Mutating a minibinder against a DUF723 domain protein

The target is the DUF723 domain-containing protein of Formivibrio citricus: MIFSIHGYRHCFQVAHPGSPVTVERYTRYREPVYLHCPIHGEVKASSAANVLLATHACPKCGEEASQATSYPSPENEGHKRRLSDSVLQRRMAKSSTPDCFDVHRDPSDPLFALFICPRHGPQKVRIGALVCGCVLCRKDRNQAKREAKQQMASSRTKIRK

The starting binder is an 85-residue minibinder: SAIEEIMRLVREVRRANEDGKESFNEIIDYLMEEMGDIMSEMSEEELEEAADRLERMSKSASPRSRPIIKFALLLLSYVLFRRQQ

Predicted starting complex, target first:
Amino acid sequence: MIFSIHGYRHCFQVAHPGSPVTVERYTRYREPVYLHCPIHGEVKASSAANVLLATHACPKCGEEASQATSYPSPENEGHKRRLSDSVLQRRMAKSSTPDCFDVHRDPSDPLFALFICPRHGPQKVRIGALVCGCVLCRKDRNQAKREAKQQMASSRTKIRK
Amino acid sequence: SAIEEIMRLVREVRRANEDGKESFNEIIDYLMEEMGDIMSEMSEEELEEAADRLERMSKSASPRSRPIIKFALLLLSYVLFRRQQ
Repeated sequence: MIFSIHGYRHCFQVAHPGSPVTVERYTRYREPVYLHCPIHGEVKASSAANVLLATHACPKCGEEASQATSYPSPENEGHKRRLSDSVLQRRMAKSSTPDCFDVHRDPSDPLFALFICPRHGPQKVRIGALVCGCVLCRKDRNQAKREAKQQMASSRTKIRK
Repeated sequence: SAIEEIMRLVREVRRANEDGKESFNEIIDYLMEEMGDIMSEMSEEELEEAADRLERMSKSASPRSRPIIKFALLLLSYVLFRRQQ
């Protein structure tokens, strides 16, 4: 399913009813979208889909609201409060791909972890995404599910009457 | 039924999101693909009933789960909008 600009504007109105923010430029739902905010002018949002789900239509309005209510967090220091490799391994063990191994923090980028998937080789993911496991394995499962659904539909047609 | 398939899909996706098993972008892509297939076979009355059931589900959903249900509702709204054109 692909959103045209007209479909996206409809969803935007449903998601942000009465908002004075308008959609200036849109290409695809996973691409950036350009908005006009009466307060912030032209604003680029990195994901058109995320704009539909955000609390605020304008991402800069959302940032200002978040800053007004956020508490300072020591986790933002990153490397001083890093999760140990054993915690990272435990997060992977709880994922959909618990057989991924050699899980450790990327020494060159402290927000990321490295691991080896037995099926897809070396992977790099954000620390917070370790519980999701190997993204390529997830894509393979989804493809297999779609193919199984098509096979069942074809079998029903073939068996009919 | 197609309505029950949508409800099962949304519950599965909510569980995956709450467990942290998938990134949000992967969840959105999965939902787009699977709901698109189911909705293609549904009448407008069935789409409206699915929307009603998802709205009821949203009222009891956690803040983390509400964006998932909201996106499913937007997809139903888009399909209904397109068919009325």

All structures and changes in binding described here come from a computational model that scores predicted interfaces, not from measurement.

1. The first template, meaning the best design so far, is the starting binder. Q84H replaces a glutamine in its helix 4 that has no steady contact with the target. The predicted effect is neutral. Histidine finds no partner either, so the position probably lies outside the interface, and the template is kept.

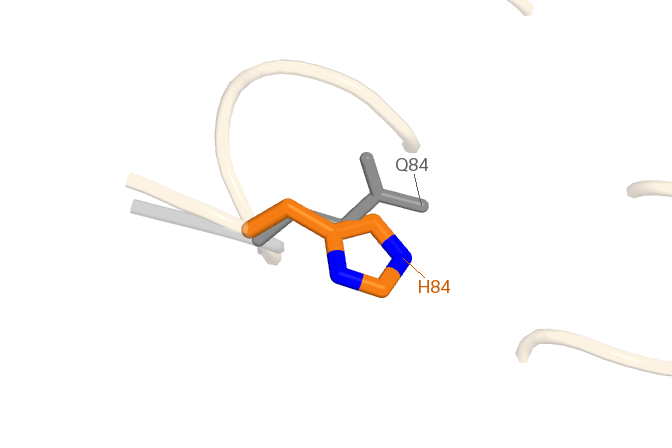
Q84H, with no target residue near enough to draw; close-ups show the old side chain in gray, the new one in orange and target residues in blue. Here and below, any dashes link polar atoms that lie close in one sampled model; a bond that most other predictions lack is treated as absent in the text.

2. F24K puts lysine in place of a helix 2 phenylalanine that rests against target L53. Computed binding is about the same, and the template stays. Lysine still touches L53, presumably through its hydrocarbon stem, so an aromatic ring seems unnecessary. The pose shifts: binder I28 reaches target A49, while binder K70 leaves target L53 and hydrogen bonds to the backbone of target A15.

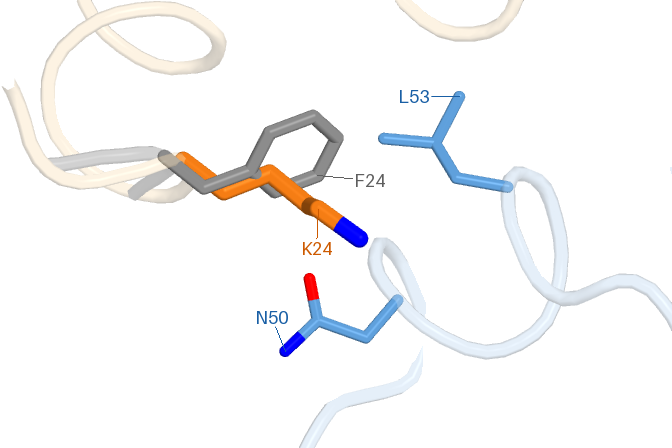
F24K beside target N50 and L53.

3. This mutant combines E22L, at a loop residue with no steady target contact, and K70M, at a helix 4 residue lying against target A15 and L53. It is inferior by the score and is dropped. The model cannot place it confidently on the target, so its contacts offer no explanation. Both mutations exchange a charge for a hydrophobic group, and either could be responsible.

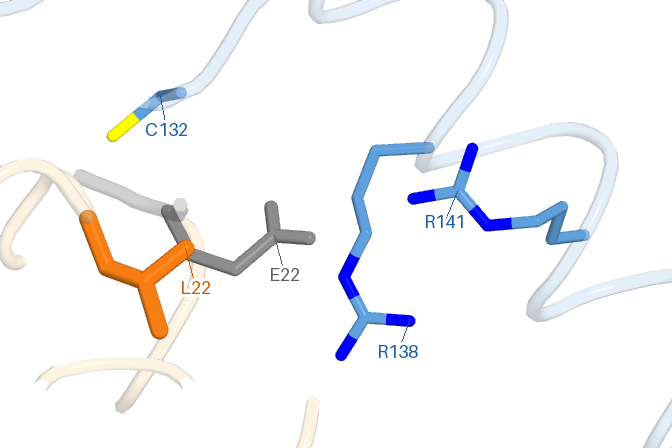
E22L laid onto the template's pose, with target C132, R138 and R141.

4. D29H and F71V are made together. Binder D29, in helix 2, hydrogen bonds to target Y29 and forms a salt bridge with target R30; binder F71, in helix 4, touches target L53. Computed binding goes down, and the template is retained. No reliable pose emerges. Losing the carboxylate could break the salt bridge, and the smaller valine could leave a gap, but the two effects cannot be separated.

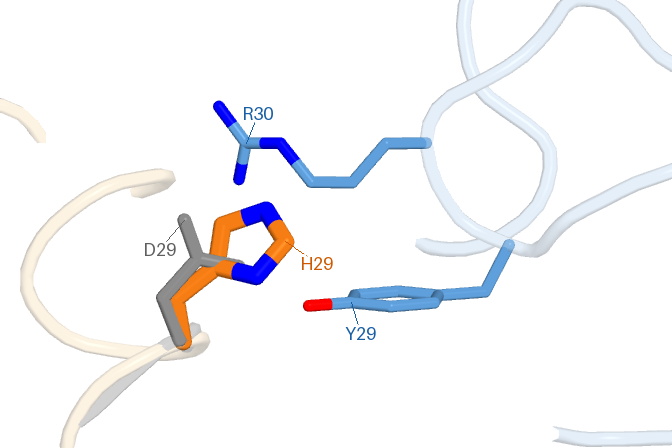
D29H laid onto the template's pose, with target Y29 and R30.

5. Y30W enlarges a helix 2 tyrosine that only grazes target R138. The mutant is level with the template by the score and is not adopted. The pose shifts, and tryptophan settles against target G128, V131 and C132. These added contacts bring no evident benefit, perhaps because the rearrangement has a cost of its own.

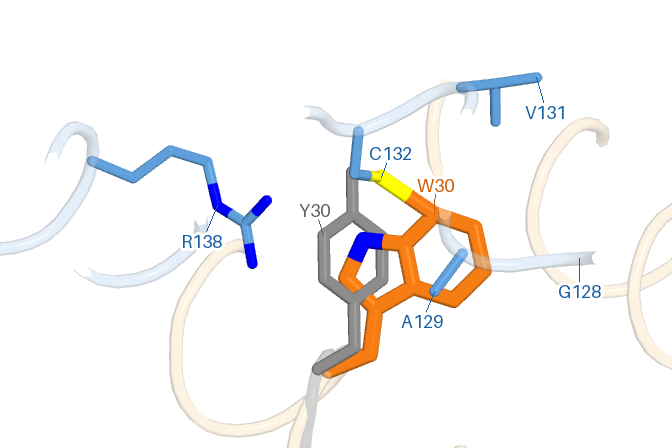
Y30W with target G128, A129, V131, C132 and R138.

6. F81W changes a helix 4 phenylalanine that lies against target H10. The predicted effect is positive, and this mutant becomes the template. Tryptophan keeps H10 and also reaches target H6 and G7. Glycine has no side chain and leaves room on the face of the target helix, which the broader indole ring probably fills better.

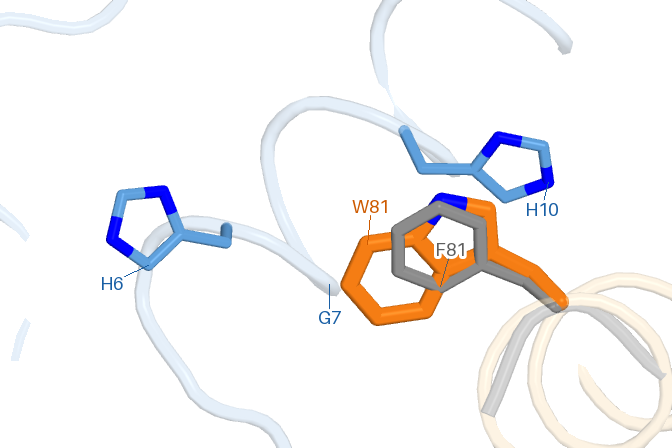
F81W with target H6, G7 and H10.

7. E55R reverses the charge of a helix 3 residue that has no steady target contact. Computed binding goes up, so R55 joins W81 in the template. Arginine makes no lasting contact either. Elsewhere, binder A16 loses its contact with target V131, and binder E41 its salt bridge with target K149. The contacts do not explain the gain; an indirect effect on the binder's own helices is possible.

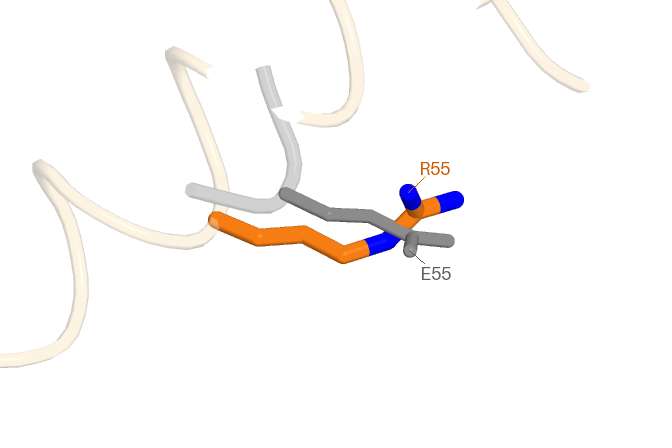
E55R, with no target residue near enough to draw.

8. D19F alters a helix 1 residue that brushes target R91, and E22D shortens the loop glutamate, which has no steady partner. Computed binding hardly moves, and neither mutation is kept. Binder F19 still only brushes R91, while binder D22 pairs with target R126. In the shifted pose, binder E33, E34 and D37 gain salt bridges to target R138, R141 and K145, respectively. Such pairs may be worth little when they have to compete with water.

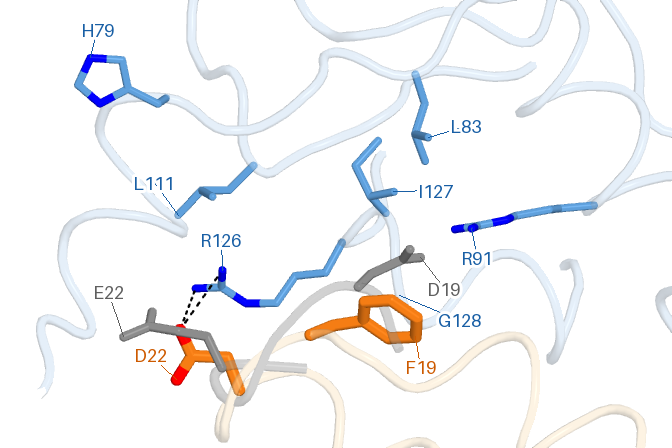
E22D and D19F, with target residues including R91, R126, I127 and G128.

9. M32I replaces a helix 2 methionine nestled against target M1, F3 and Y29. The predicted effect is negative, so methionine stays. Isoleucine keeps M1 and Y29 but loses F3, and a new contact between binder I28 and target A49 does not compensate. Although also hydrophobic, isoleucine is shorter and branches near the backbone, and it probably lacks the reach this site requires.

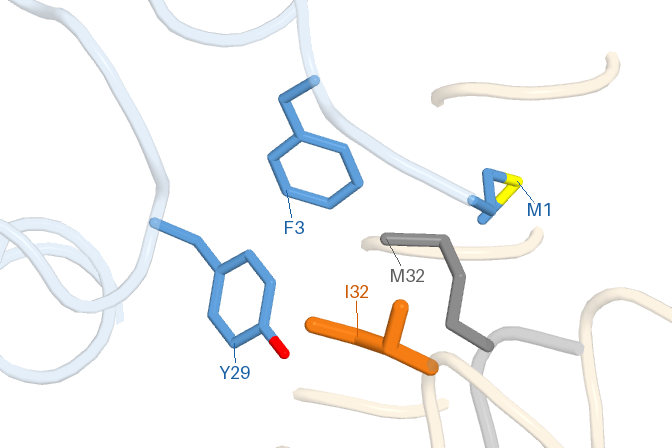
M32I with target M1, F3 and Y29.

10. F24M and Y30V remove two aromatic rings from helix 2. In the current template, binder F24 touches target L53 and binder Y30 touches target C132. The mutant is superior by the score and becomes the template. Methionine keeps L53, and valine lies against target G128 and A129. Binder L9 now meets target C132, binder I28 meets target A49, and binder E33 pairs with target R126, while binder N25 loses its packing against target R30. Smaller side chains may let the helix seat better, though neither mutation can be credited alone.

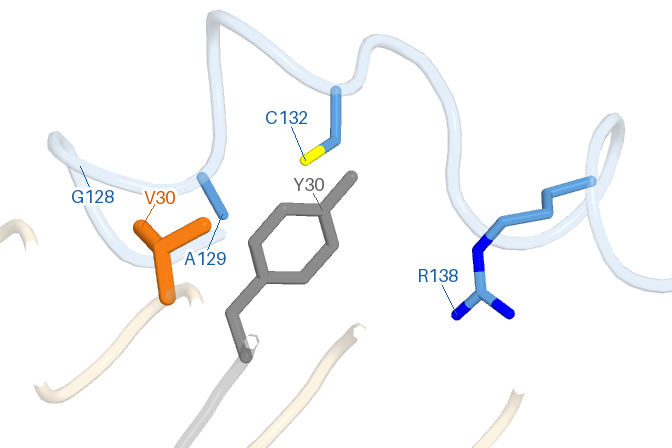
Y30V with target G128, A129, C132 and R138.

11. E12W introduces a large ring in helix 1, where glutamate makes only slight contact with target V131. The predicted effect is negligible, and the template stands. Tryptophan packs against V131, but binder V30 loses target A129, so one contact may simply be traded for another.

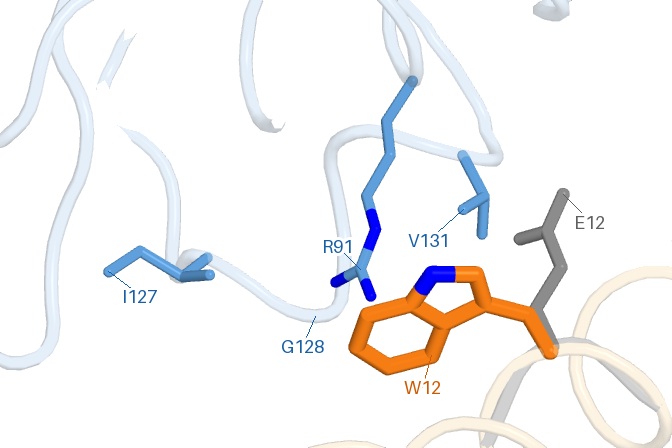
E12W with target R91, I127, G128 and V131.

12. M32E places a carboxylate at the helix 2 position where methionine touches target M1, F3 and Y29. Computed binding goes down sharply, and the mutant is discarded. Glutamate still touches M1 and Y29 and hydrogen bonds to both, using the backbone of M1, but like isoleucine it misses F3. Binder D29 and E33 also lose their salt bridges to target R126, and binder E41 leaves target N142. The larger penalty probably reflects the cost of putting a charge in a hydrophobic site, which the hydrogen bonds cannot repay.

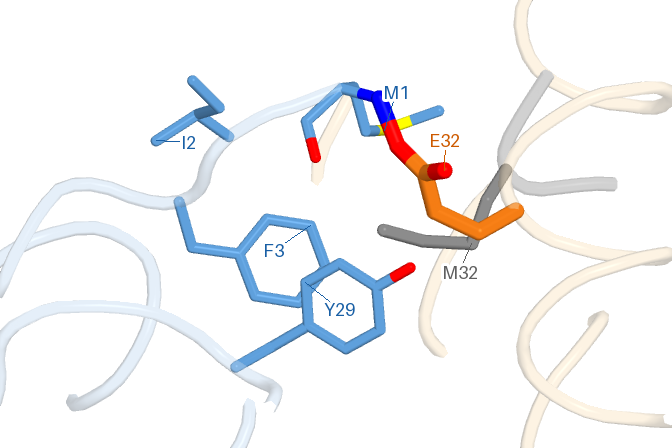
M32E with target M1, I2, F3 and Y29.

13. I38V trims one carbon from a helix 2 residue that just reaches target R138. By the score there is little to choose between mutant and template, so isoleucine remains. Valine has no steady contact, while binder E22 gains one with target I127 and binder N25 with target R30. The lost contact was probably too marginal to matter.

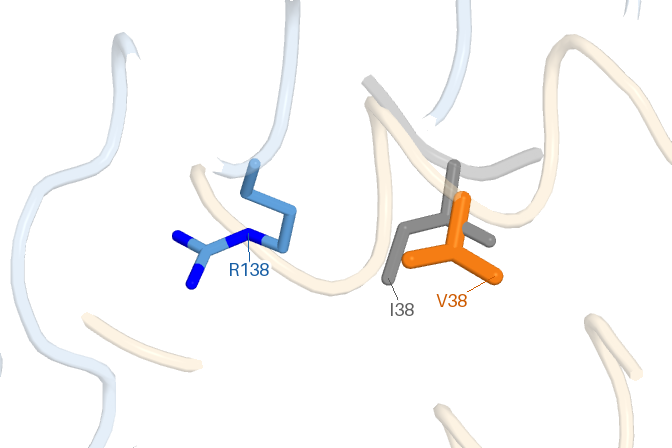
I38V beside target R138.

14. E12K reverses the charge of the helix 1 glutamate at the edge of target V131. Computed binding is essentially unchanged, and the template is kept. Lysine hydrogen bonds to the backbone of V131, amid several offsetting changes: binder E34 gains contact with target R138, for example, while binder L9 loses target C132. With glutamate, tryptophan and lysine faring alike, this position appears tolerant.

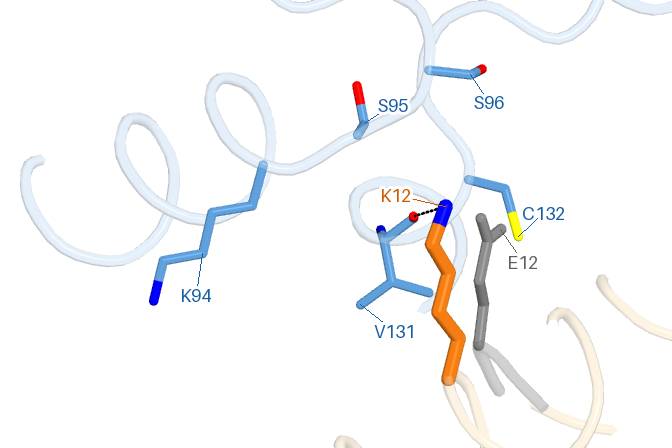
E12K with target K94, S95, S96, V131 and C132.

15. R8L removes a positive charge in helix 1, where arginine skims target S95. The predicted effect is neutral, and the mutation is not carried forward. Leucine merely skims target S96 instead, and binder E41 gains contact with target R146. Position 8 seems too peripheral for its chemistry to count for much.

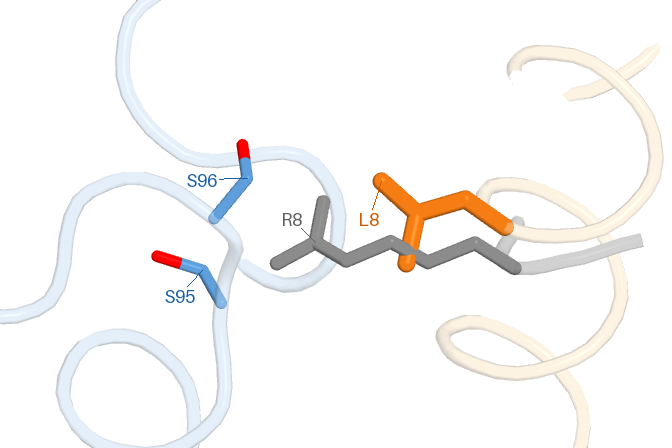
R8L with target S95 and S96.

16. E48K changes a helix 3 residue without steady target contact, and L74I changes a helix 4 leucine that sits against target C11, V14, A15 and L52. Computed binding goes up, and both mutations enter the template. Lysine stays clear of the target, while isoleucine keeps C11, A15 and L52 but loses V14. The contacts give no clear reason for the gain. Isoleucine might fit the hydrophobic patch better, or lysine might act indirectly, as proposed for E55R.

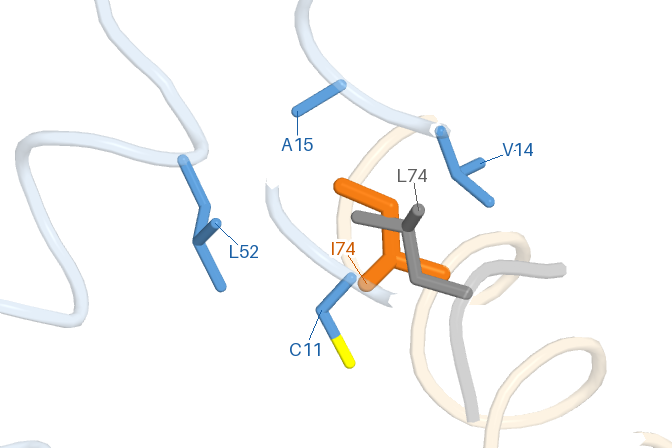
L74I with target C11, V14, A15 and L52.

The best design carries F24M, Y30V, E48K, E55R, L74I and F81W. It is far superior to the starting binder by the score, and its interface is predicted with confidence. Its sequence is: SAIEEIMRLVREVRRANEDGKESMNEIIDVLMEEMGDIMSEMSEEELKEAADRLRRMSKSASPRSRPIIKFALILLSYVLWRRQQ

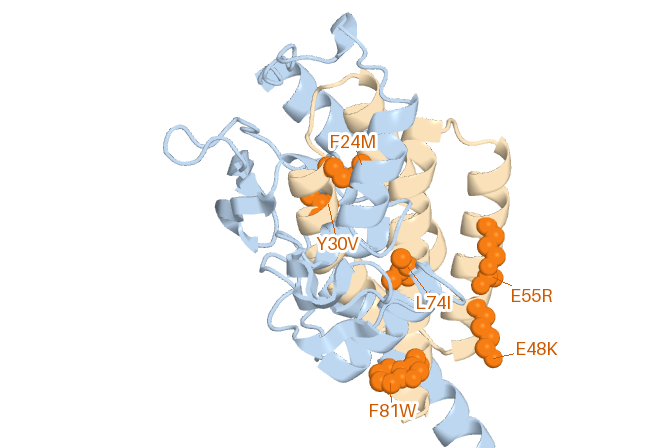
The final complex, with the target in pale blue, the binder in pale orange and side chains that differ from the start as orange spheres.

The predictions favor a hydrophobic core built from binder helices 2 and 4. Binder M32, M39, L75 and Y78 gather around target M1, with all but M39 also touching target F3. Position 32 is best served by the long, flexible, uncharged methionine. Position 81 prefers tryptophan to phenylalanine against target H6, G7 and H10. Binder M24, I28 and F71 cover target L53, and binder I74 fits against target C11, A15 and L52. A small valine at binder position 30 suits target G128 and A129, although V30, M24 and I74 were each introduced only as part of a pair.

Beside this core, acidic side chains meet the target's arginines. Binder D29 pairs with target R30 and R126, binder E33 with target R126, and binder E5, E34 and D37 with target R138. Additional salt bridges do not necessarily raise computed binding. Away from the interface, the model favors arginine over glutamate at binder position 55 and accepts lysine at 48, while the substitutions tried at 8, 12, 38 and 84 make little difference.

The predictions argue most strongly against a negative charge at binder position 32, and also against a shorter, branched residue there. The pairs E22L with K70M and D29H with F71V are likewise best avoided, since each leaves the model without a dependable pose.